# Substitutions in a minibinder against a Xanthomonadales thioesterase domain-containing protein

The target is a thioesterase domain-containing protein from Xanthomonadales.

Target sequence: MTRVVFETVLEVRWRDLDAFNHVNNASYLGYIEEARVRWFKSLSHDWAGETAAPIMAAVAVNYRRPINWPETVRVELFAERIGGKSLTLGHRILAAGDEATLYCDGHTVLVWVDRGGQSVPLPENVRAACA

Starting minibinder sequence: SEAALRELDRLADELGRRYPEDPELYRRMKAAIEAVRAAGDDELAEEILLDIFRRALAEENQRVAIFNVGGETFVFVFPPRKN

The two are predicted to dock like this:
Amino acid sequence: MTRVVFETVLEVRWRDLDAFNHVNNASYLGYIEEARVRWFKSLSHDWAGETAAPIMAAVAVNYRRPINWPETVRVELFAERIGGKSLTLGHRILAAGDEATLYCDGHTVLVWVDRGGQSVPLPENVRAACA
Amino acid sequence: SEAALRELDRLADELGRRYPEDPELYRRMKAAIEAVRAAGDDELAEEILLDIFRRALAEENQRVAIFNVGGETFVFVFPPRKN
Repeated sequence: MTRVVFETVLEVRWRDLDAFNHVNNASYLGYIEEARVRWFKSLSHDWAGETAAPIMAAVAVNYRRPINWPETVRVELFAERIGGKSLTLGHRILAAGDEATLYCDGHTVLVWVDRGGQSVPLPENVRAACA
Repeated sequence: SEAALRELDRLADELGRRYPEDPELYRRMKAAIEAVRAAGDDELAEEILLDIFRRALAEENQRVAIFNVGGETFVFVFPPRKN
């Protein structure tokens, strides 16, 4: 059972499209990133001043259905795996208000590092939010 | 570990057989394995790449994975499977 830890709604922008009224595959990554940044901001008021930062070790996206403009999407994030120093953060992109329309799913693996690039334990607020 | 590297090679060979028309994908997978080998004691990188290859074998839809190791970025595009 997968618990959603954060969700947000985003409007597809005209600039996100290719010439055929399909959201460019790279733009899906942008929606996922925006949701992730909004989540981190909701967890820490001083996240820009933190001495440890999450680095993307990997991201994977399954493209289920093309997104056309106009559209509003809901991005859901969930904790797939919680490690000592890493977090596998799953994602789904759905039509806003219609859970039956799944545009993509996948995950991002994040590793927390200090300013010297050494991996460090997950911040406690992140760990607590995923529990 | 040497066992993880052997399993990565096996999975890459299987994926290469699935997408025989894309020899660049195969070469990219082998290069990523070498980057993991060069990184040495990076168990997380091994686990991540194993997961990428395993999920690609299980997936029928188009899947894109981006993998960062040792300052290098690898992009894998796995086309939809033909039924």

All structures and binding outcomes described here come from prediction rather than measurement.

## N61H

If N61H is introduced into the starting binder, binding is predicted to improve. The original asparagine sits in a loop and only grazes target Y63 and R64. Histidine hydrogen-bonds to R64 and rests against it, suggesting that a ring with polar atoms suits the broad guanidinium group. This candidate becomes the current lead.

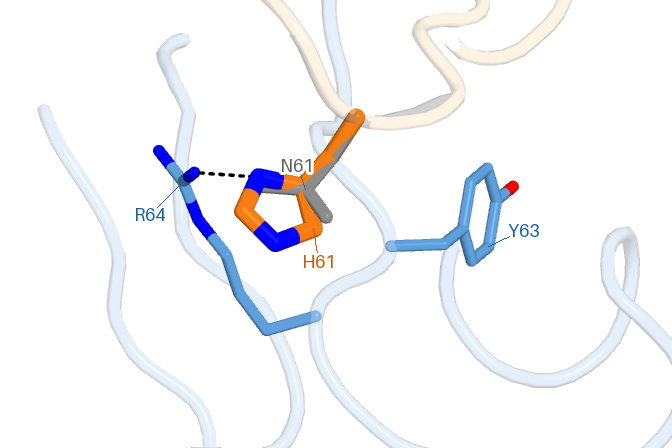
Binder substitution N61H beside target Y63 and R64, with the old side chain in gray, the new one in orange and target residues in blue. Dashes in these pictures mark polar contacts in a single prediction; the discussion ignores those that don't recur across predictions.

## R63F

With R63F, predicted affinity for the target worsens. Binder R63, in the first strand, hydrogen-bonds to target N62 and lies against it. Phenylalanine cannot make that side-chain bond and meets target A60 instead, apparently a poor exchange. The current lead is unchanged.

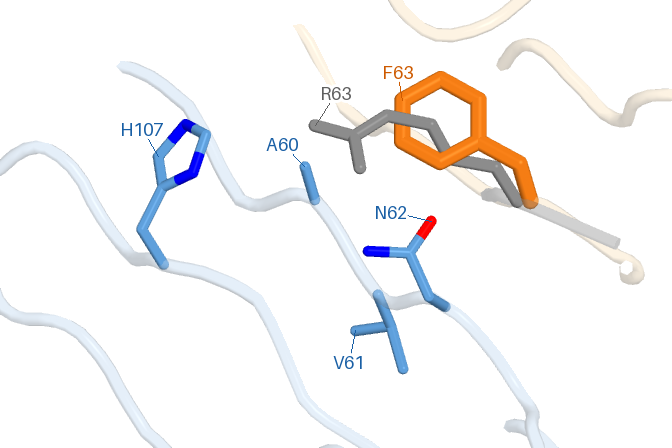
Binder substitution R63F with target A60, V61, N62 and H107.

## H61N+N68V

The H61N+N68V candidate is predicted to bind more loosely than the current lead and is set aside. Restoring asparagine at binder position 61 gives up the hydrogen bond and packing with target R64. Along the first strand, V68 keeps its backbone pairing and contact with target A57, but loses the bond that N68 makes to the backbone of target M56. The reversal at 61 could account for the decline alone, so the cost of N68V is uncertain.

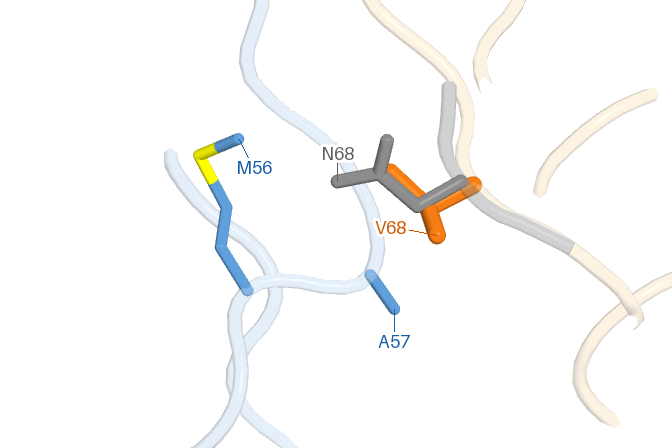
Binder substitution N68V with target M56 and A57.

## I48Q+I66T

Taken together, I48Q+I66T appear in the prediction to disfavor binding strongly. In the current lead, I48 of the third helix rests on target V109, while I66 of the first strand lies against target V59 and pairs with its backbone. The candidate cannot be placed reliably on the target and is discarded. Both substitutions bring polar groups to nonpolar contacts, a plausible cause, although their effects cannot be separated.

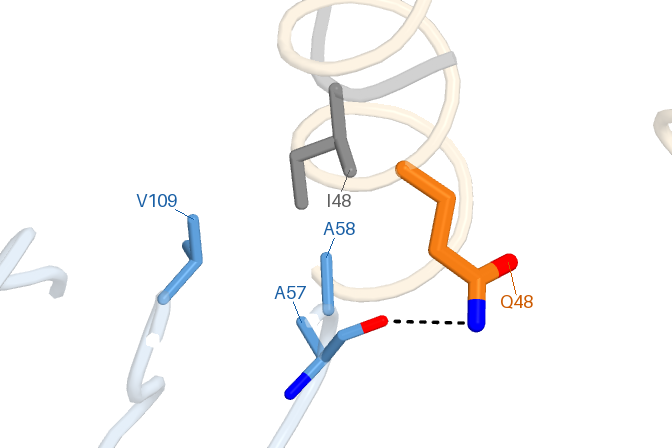
Binder substitution I48Q with target A57, A58 and V109.

## R63M+V64L

Introducing R63M+V64L leads to a predicted improvement in binding. Methionine gives up the hydrogen bond to target N62 and only brushes target A60, V61 and N62. Leucine preserves the backbone pairing with target V61 and the contact with target Y63, and its longer side chain also reaches target L29. This added hydrophobic contact is a reasonable explanation, though neither substitution is tested alone. Both enter the current lead, so the arginine's hydrogen bond is evidently not indispensable.

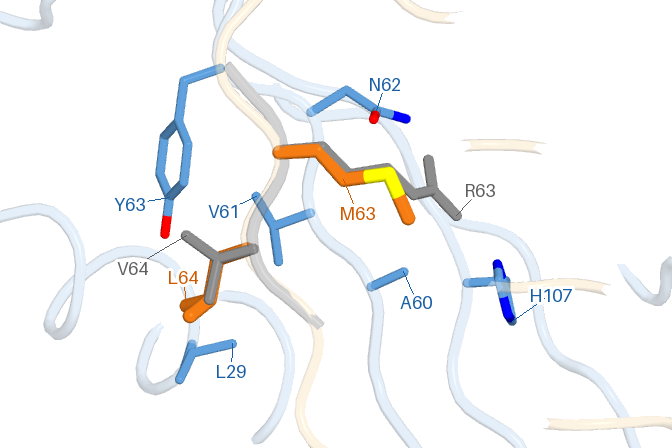
Binder substitutions V64L and R63M with target L29, A60, V61, N62, Y63 and H107.

## L44H

Computed affinity falls with L44H. Binder L44, in the third helix, sits against target S86, whereas histidine makes only glancing contact with target K85, S86 and V111. The flat, more polar ring may fit this surface less closely, and leucine is retained.

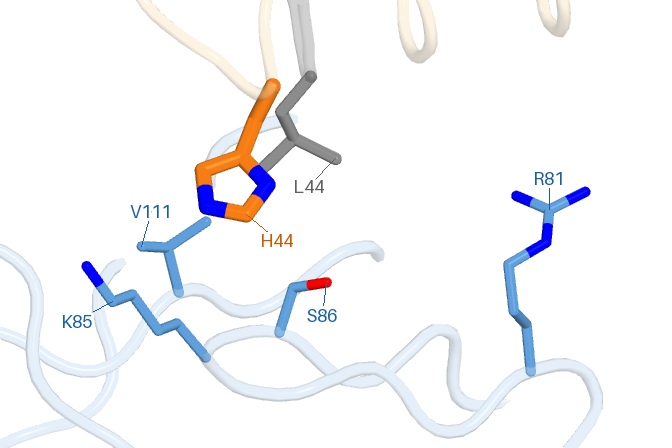
Binder substitution L44H with target R81, K85, S86 and V111.

## E59Q

The E59Q candidate is expected to bind about as well as the current lead. Binder E59, in the loop after the third helix, contacts target N62 and forms a salt bridge with target R64. Neutral glutamine loses the bridge and scarcely meets N62, while binder R55 gains a hydrogen bond to target H107. Either the bridge contributes little or the new bond offsets its loss. The substitution is not kept.

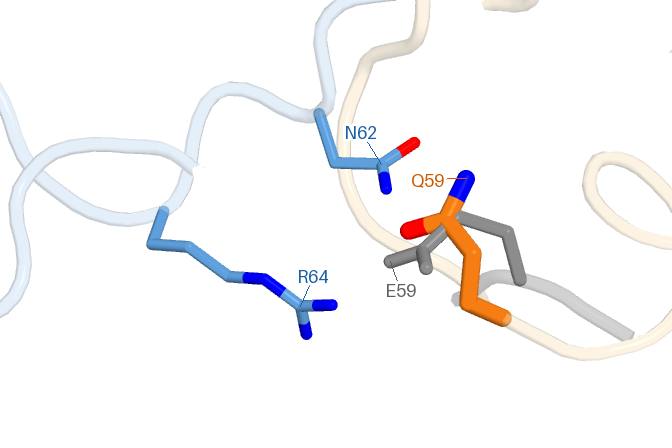
Binder substitution E59Q with target N62 and R64.

## I52N

On its own, I52N is predicted to disfavor binding heavily. Binder I52, in the third helix, has only marginal contact with target A58, and asparagine is similarly marginal against target A60 and H107. These contacts do not explain so large a loss. Isoleucine may support the binder's own hydrophobic core, and it stays in the current lead.

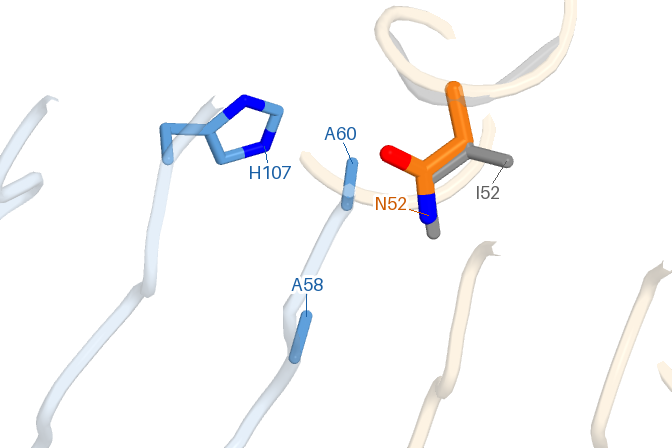
Binder substitution I52N with target A58, A60 and H107.

## E59R

If E59R is introduced, predicted binding is essentially unchanged. The salt bridge to target R64 disappears, and the arginine only skims target N62. Since negative, neutral and positive side chains fare alike, charge at binder position 59 seems to matter little, perhaps because water screens it. The current lead keeps E59.

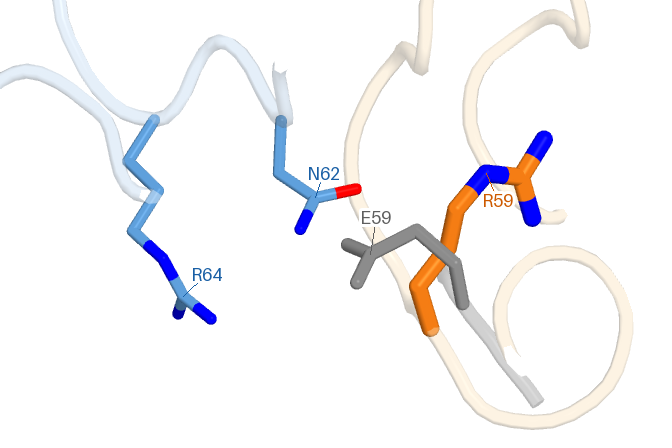
Binder substitution E59R with target N62 and R64.

## D51E

Modelled affinity is maintained with D51E. At this position in the binder's third helix, aspartate and the longer glutamate both sit at the fringe of target H107. Binder R55 again gains a hydrogen bond to H107, without evident benefit. The substitution is not carried forward.

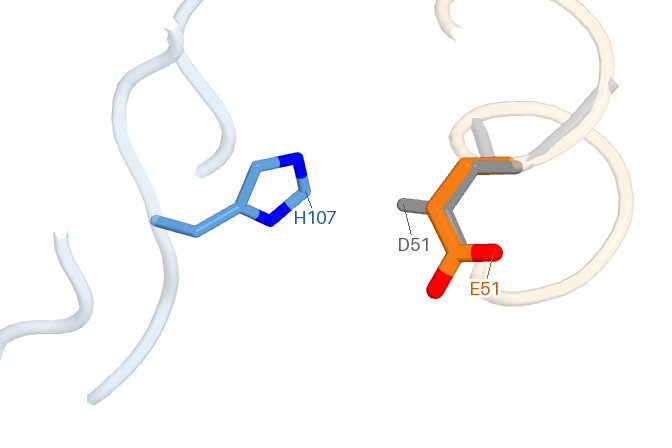
Binder substitution D51E with target H107.

## Q62G

The Q62G candidate is predicted to bind far more loosely than the current lead. Binder Q62, in the loop before the first strand, hydrogen-bonds to target N25, lies against target Y63 and pairs with the Y63 backbone. Glycine keeps only faint contact with target V61, N62 and Y63, and binder H61 also stops packing against target R64. Removing the side chain and adding flexibility may loosen the whole loop, so Q62 is retained.

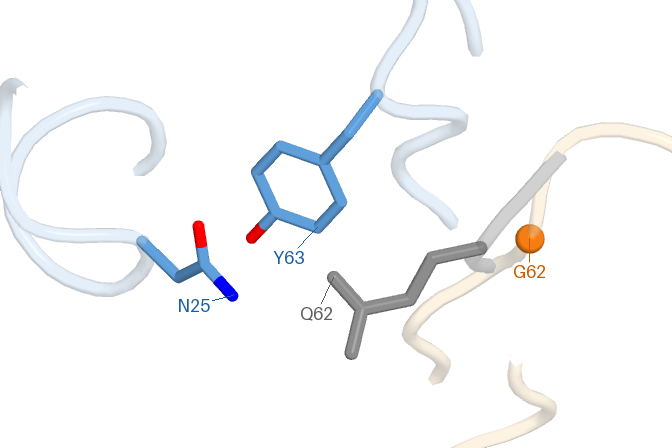
Binder substitution Q62G with target N25 and Y63.

## L44I

Taken alone, L44I appears to disfavor binding in the model. Isoleucine loses leucine's contact with target S86 and merely grazes target V111. Because the two side chains match in size and are both hydrophobic, shape is the likely difference: isoleucine branches closer to the helix backbone. The current lead keeps L44.

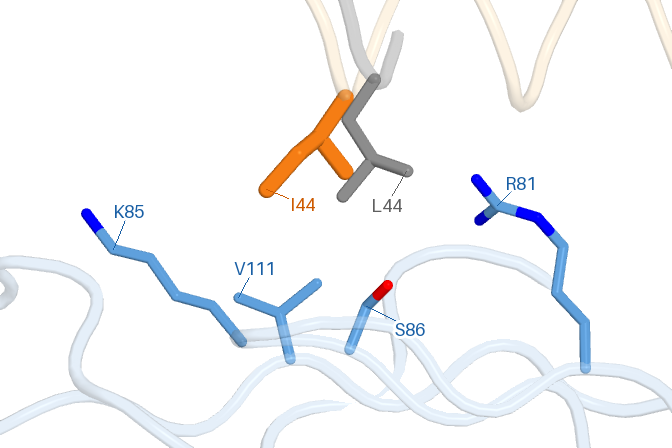
Binder substitution L44I with target R81, K85, S86 and V111.

## F67H

Introducing F67H impairs predicted binding. Both rings, carried on the binder's first strand, make only light contact with target A57 and A58. Elsewhere, binder I48 gains contact with target A58 while binder L44 leaves target S86. These shifts offer no clear explanation, although a more polar ring could disturb the packing between the binder's strand and helix. The candidate is set aside.

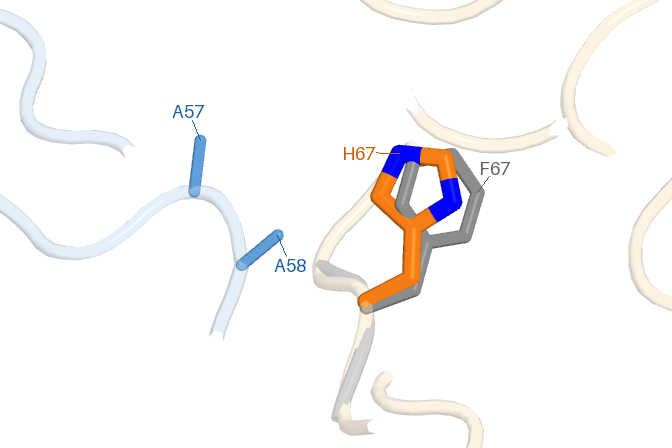
Binder substitution F67H with target A57 and A58.

## A65F

Predicted affinity improves with A65F. Alanine and phenylalanine at this position in the first strand both rest on target A60, but the contacts of the binder's third helix change. Its L44 moves from target S86 to V109, its I48 gains target A58, and its R55 loses both a salt bridge with target E80 and contact with target H107. The larger ring may cover more surface and settle the helix onto nonpolar residues. This candidate becomes the current lead.

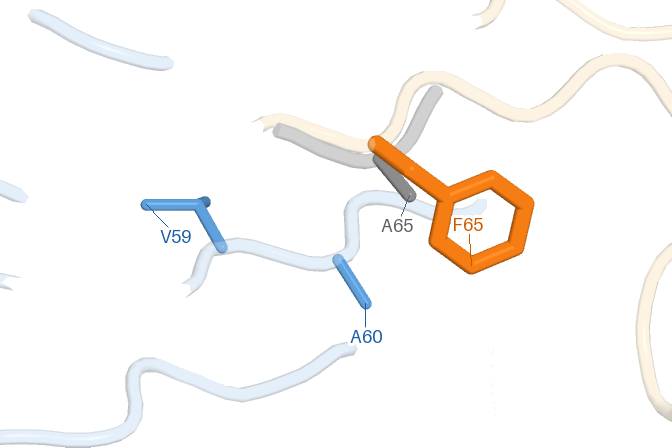
Binder substitution A65F with target V59 and A60.

## L44D

The L44D candidate is predicted to bind less tightly than the current lead. Binder L44 now lies against target V109, whereas aspartate holds no consistent contact with the target. A short, charged side chain is presumably ill suited to this nonpolar patch, and a new contact between binder M63 and target N62 does not compensate. Leucine remains.

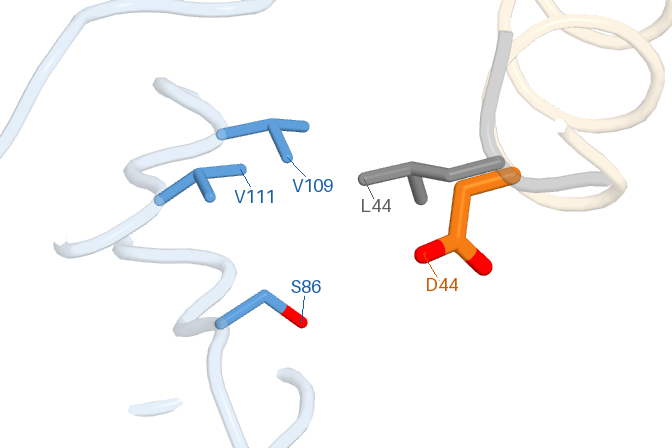
Binder substitution L44D with target S86, V109 and V111.

## Q62F+F65I

Together, Q62F+F65I are predicted to weaken binding sharply. Binder F62 preserves the packing and backbone pairing with target Y63 but cannot hydrogen-bond to target N25, while binder I65 still meets target A60. The helix shifts again: binder L44 trades target V109 for S86 and V111, I48 loses target A58, and R55 regains its salt bridge with target E80. Binder L64 also loses target L29. The missing hydrogen bond and the altered packing may both contribute, and neither substitution is kept.

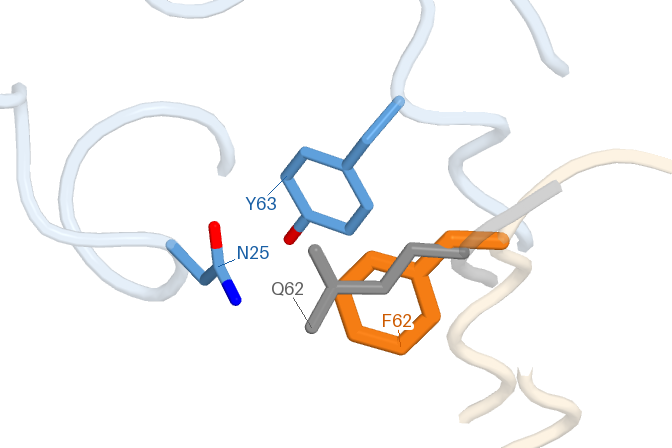
Binder substitution Q62F with target N25 and Y63.

## The resulting design

The best design carries N61H+R63M+V64L+A65F. Its interface is modelled with confidence, and it is predicted to bind far better than the starting minibinder.

Final sequence: SEAALRELDRLADELGRRYPEDPELYRRMKAAIEAVRAAGDDELAEEILLDIFRRALAEEHQMLFIFNVGGETFVFVFPPRKN

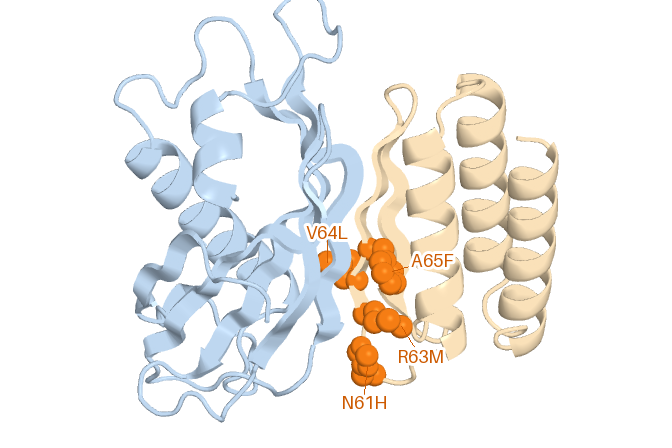
The whole final complex, with the target in pale blue, the binder in pale orange and side chains that differ from the start as orange spheres.

## What the target asks of a binder

The predictions favor a binder strand that pairs with an exposed target strand, with binder N68, I66, L64 and the adjoining loop residue Q62 bonding to the backbone of target A57, V59, V61 and Y63, respectively. Hydrophobic side chains suit the middle of this strand, where binder L64 reaches target L29 and Y63, and binder F65 covers target A60. Polar groups suit the ends, where binder H61 bonds to target N62 and R64, Q62 to target N25, and N68 to the backbone of target M56.

On the binder's third helix, the predictions favor leucine at 44 against target V109 and isoleucine at 48 against target A58 and V109. The support for I48, like that for L64, I66 and N68, comes from paired substitutions. Binder E47 forms a salt bridge with target R81, but its importance is untested, and the bridges from binder R55 and E59 appear dispensable.

The predictions argue against histidine, isoleucine or aspartate at binder position 44, phenylalanine at 63, and giving up the glutamine at 62. They also disfavor the polar replacements tried for binder I52 and F67, which seem to matter despite having little direct contact with the target.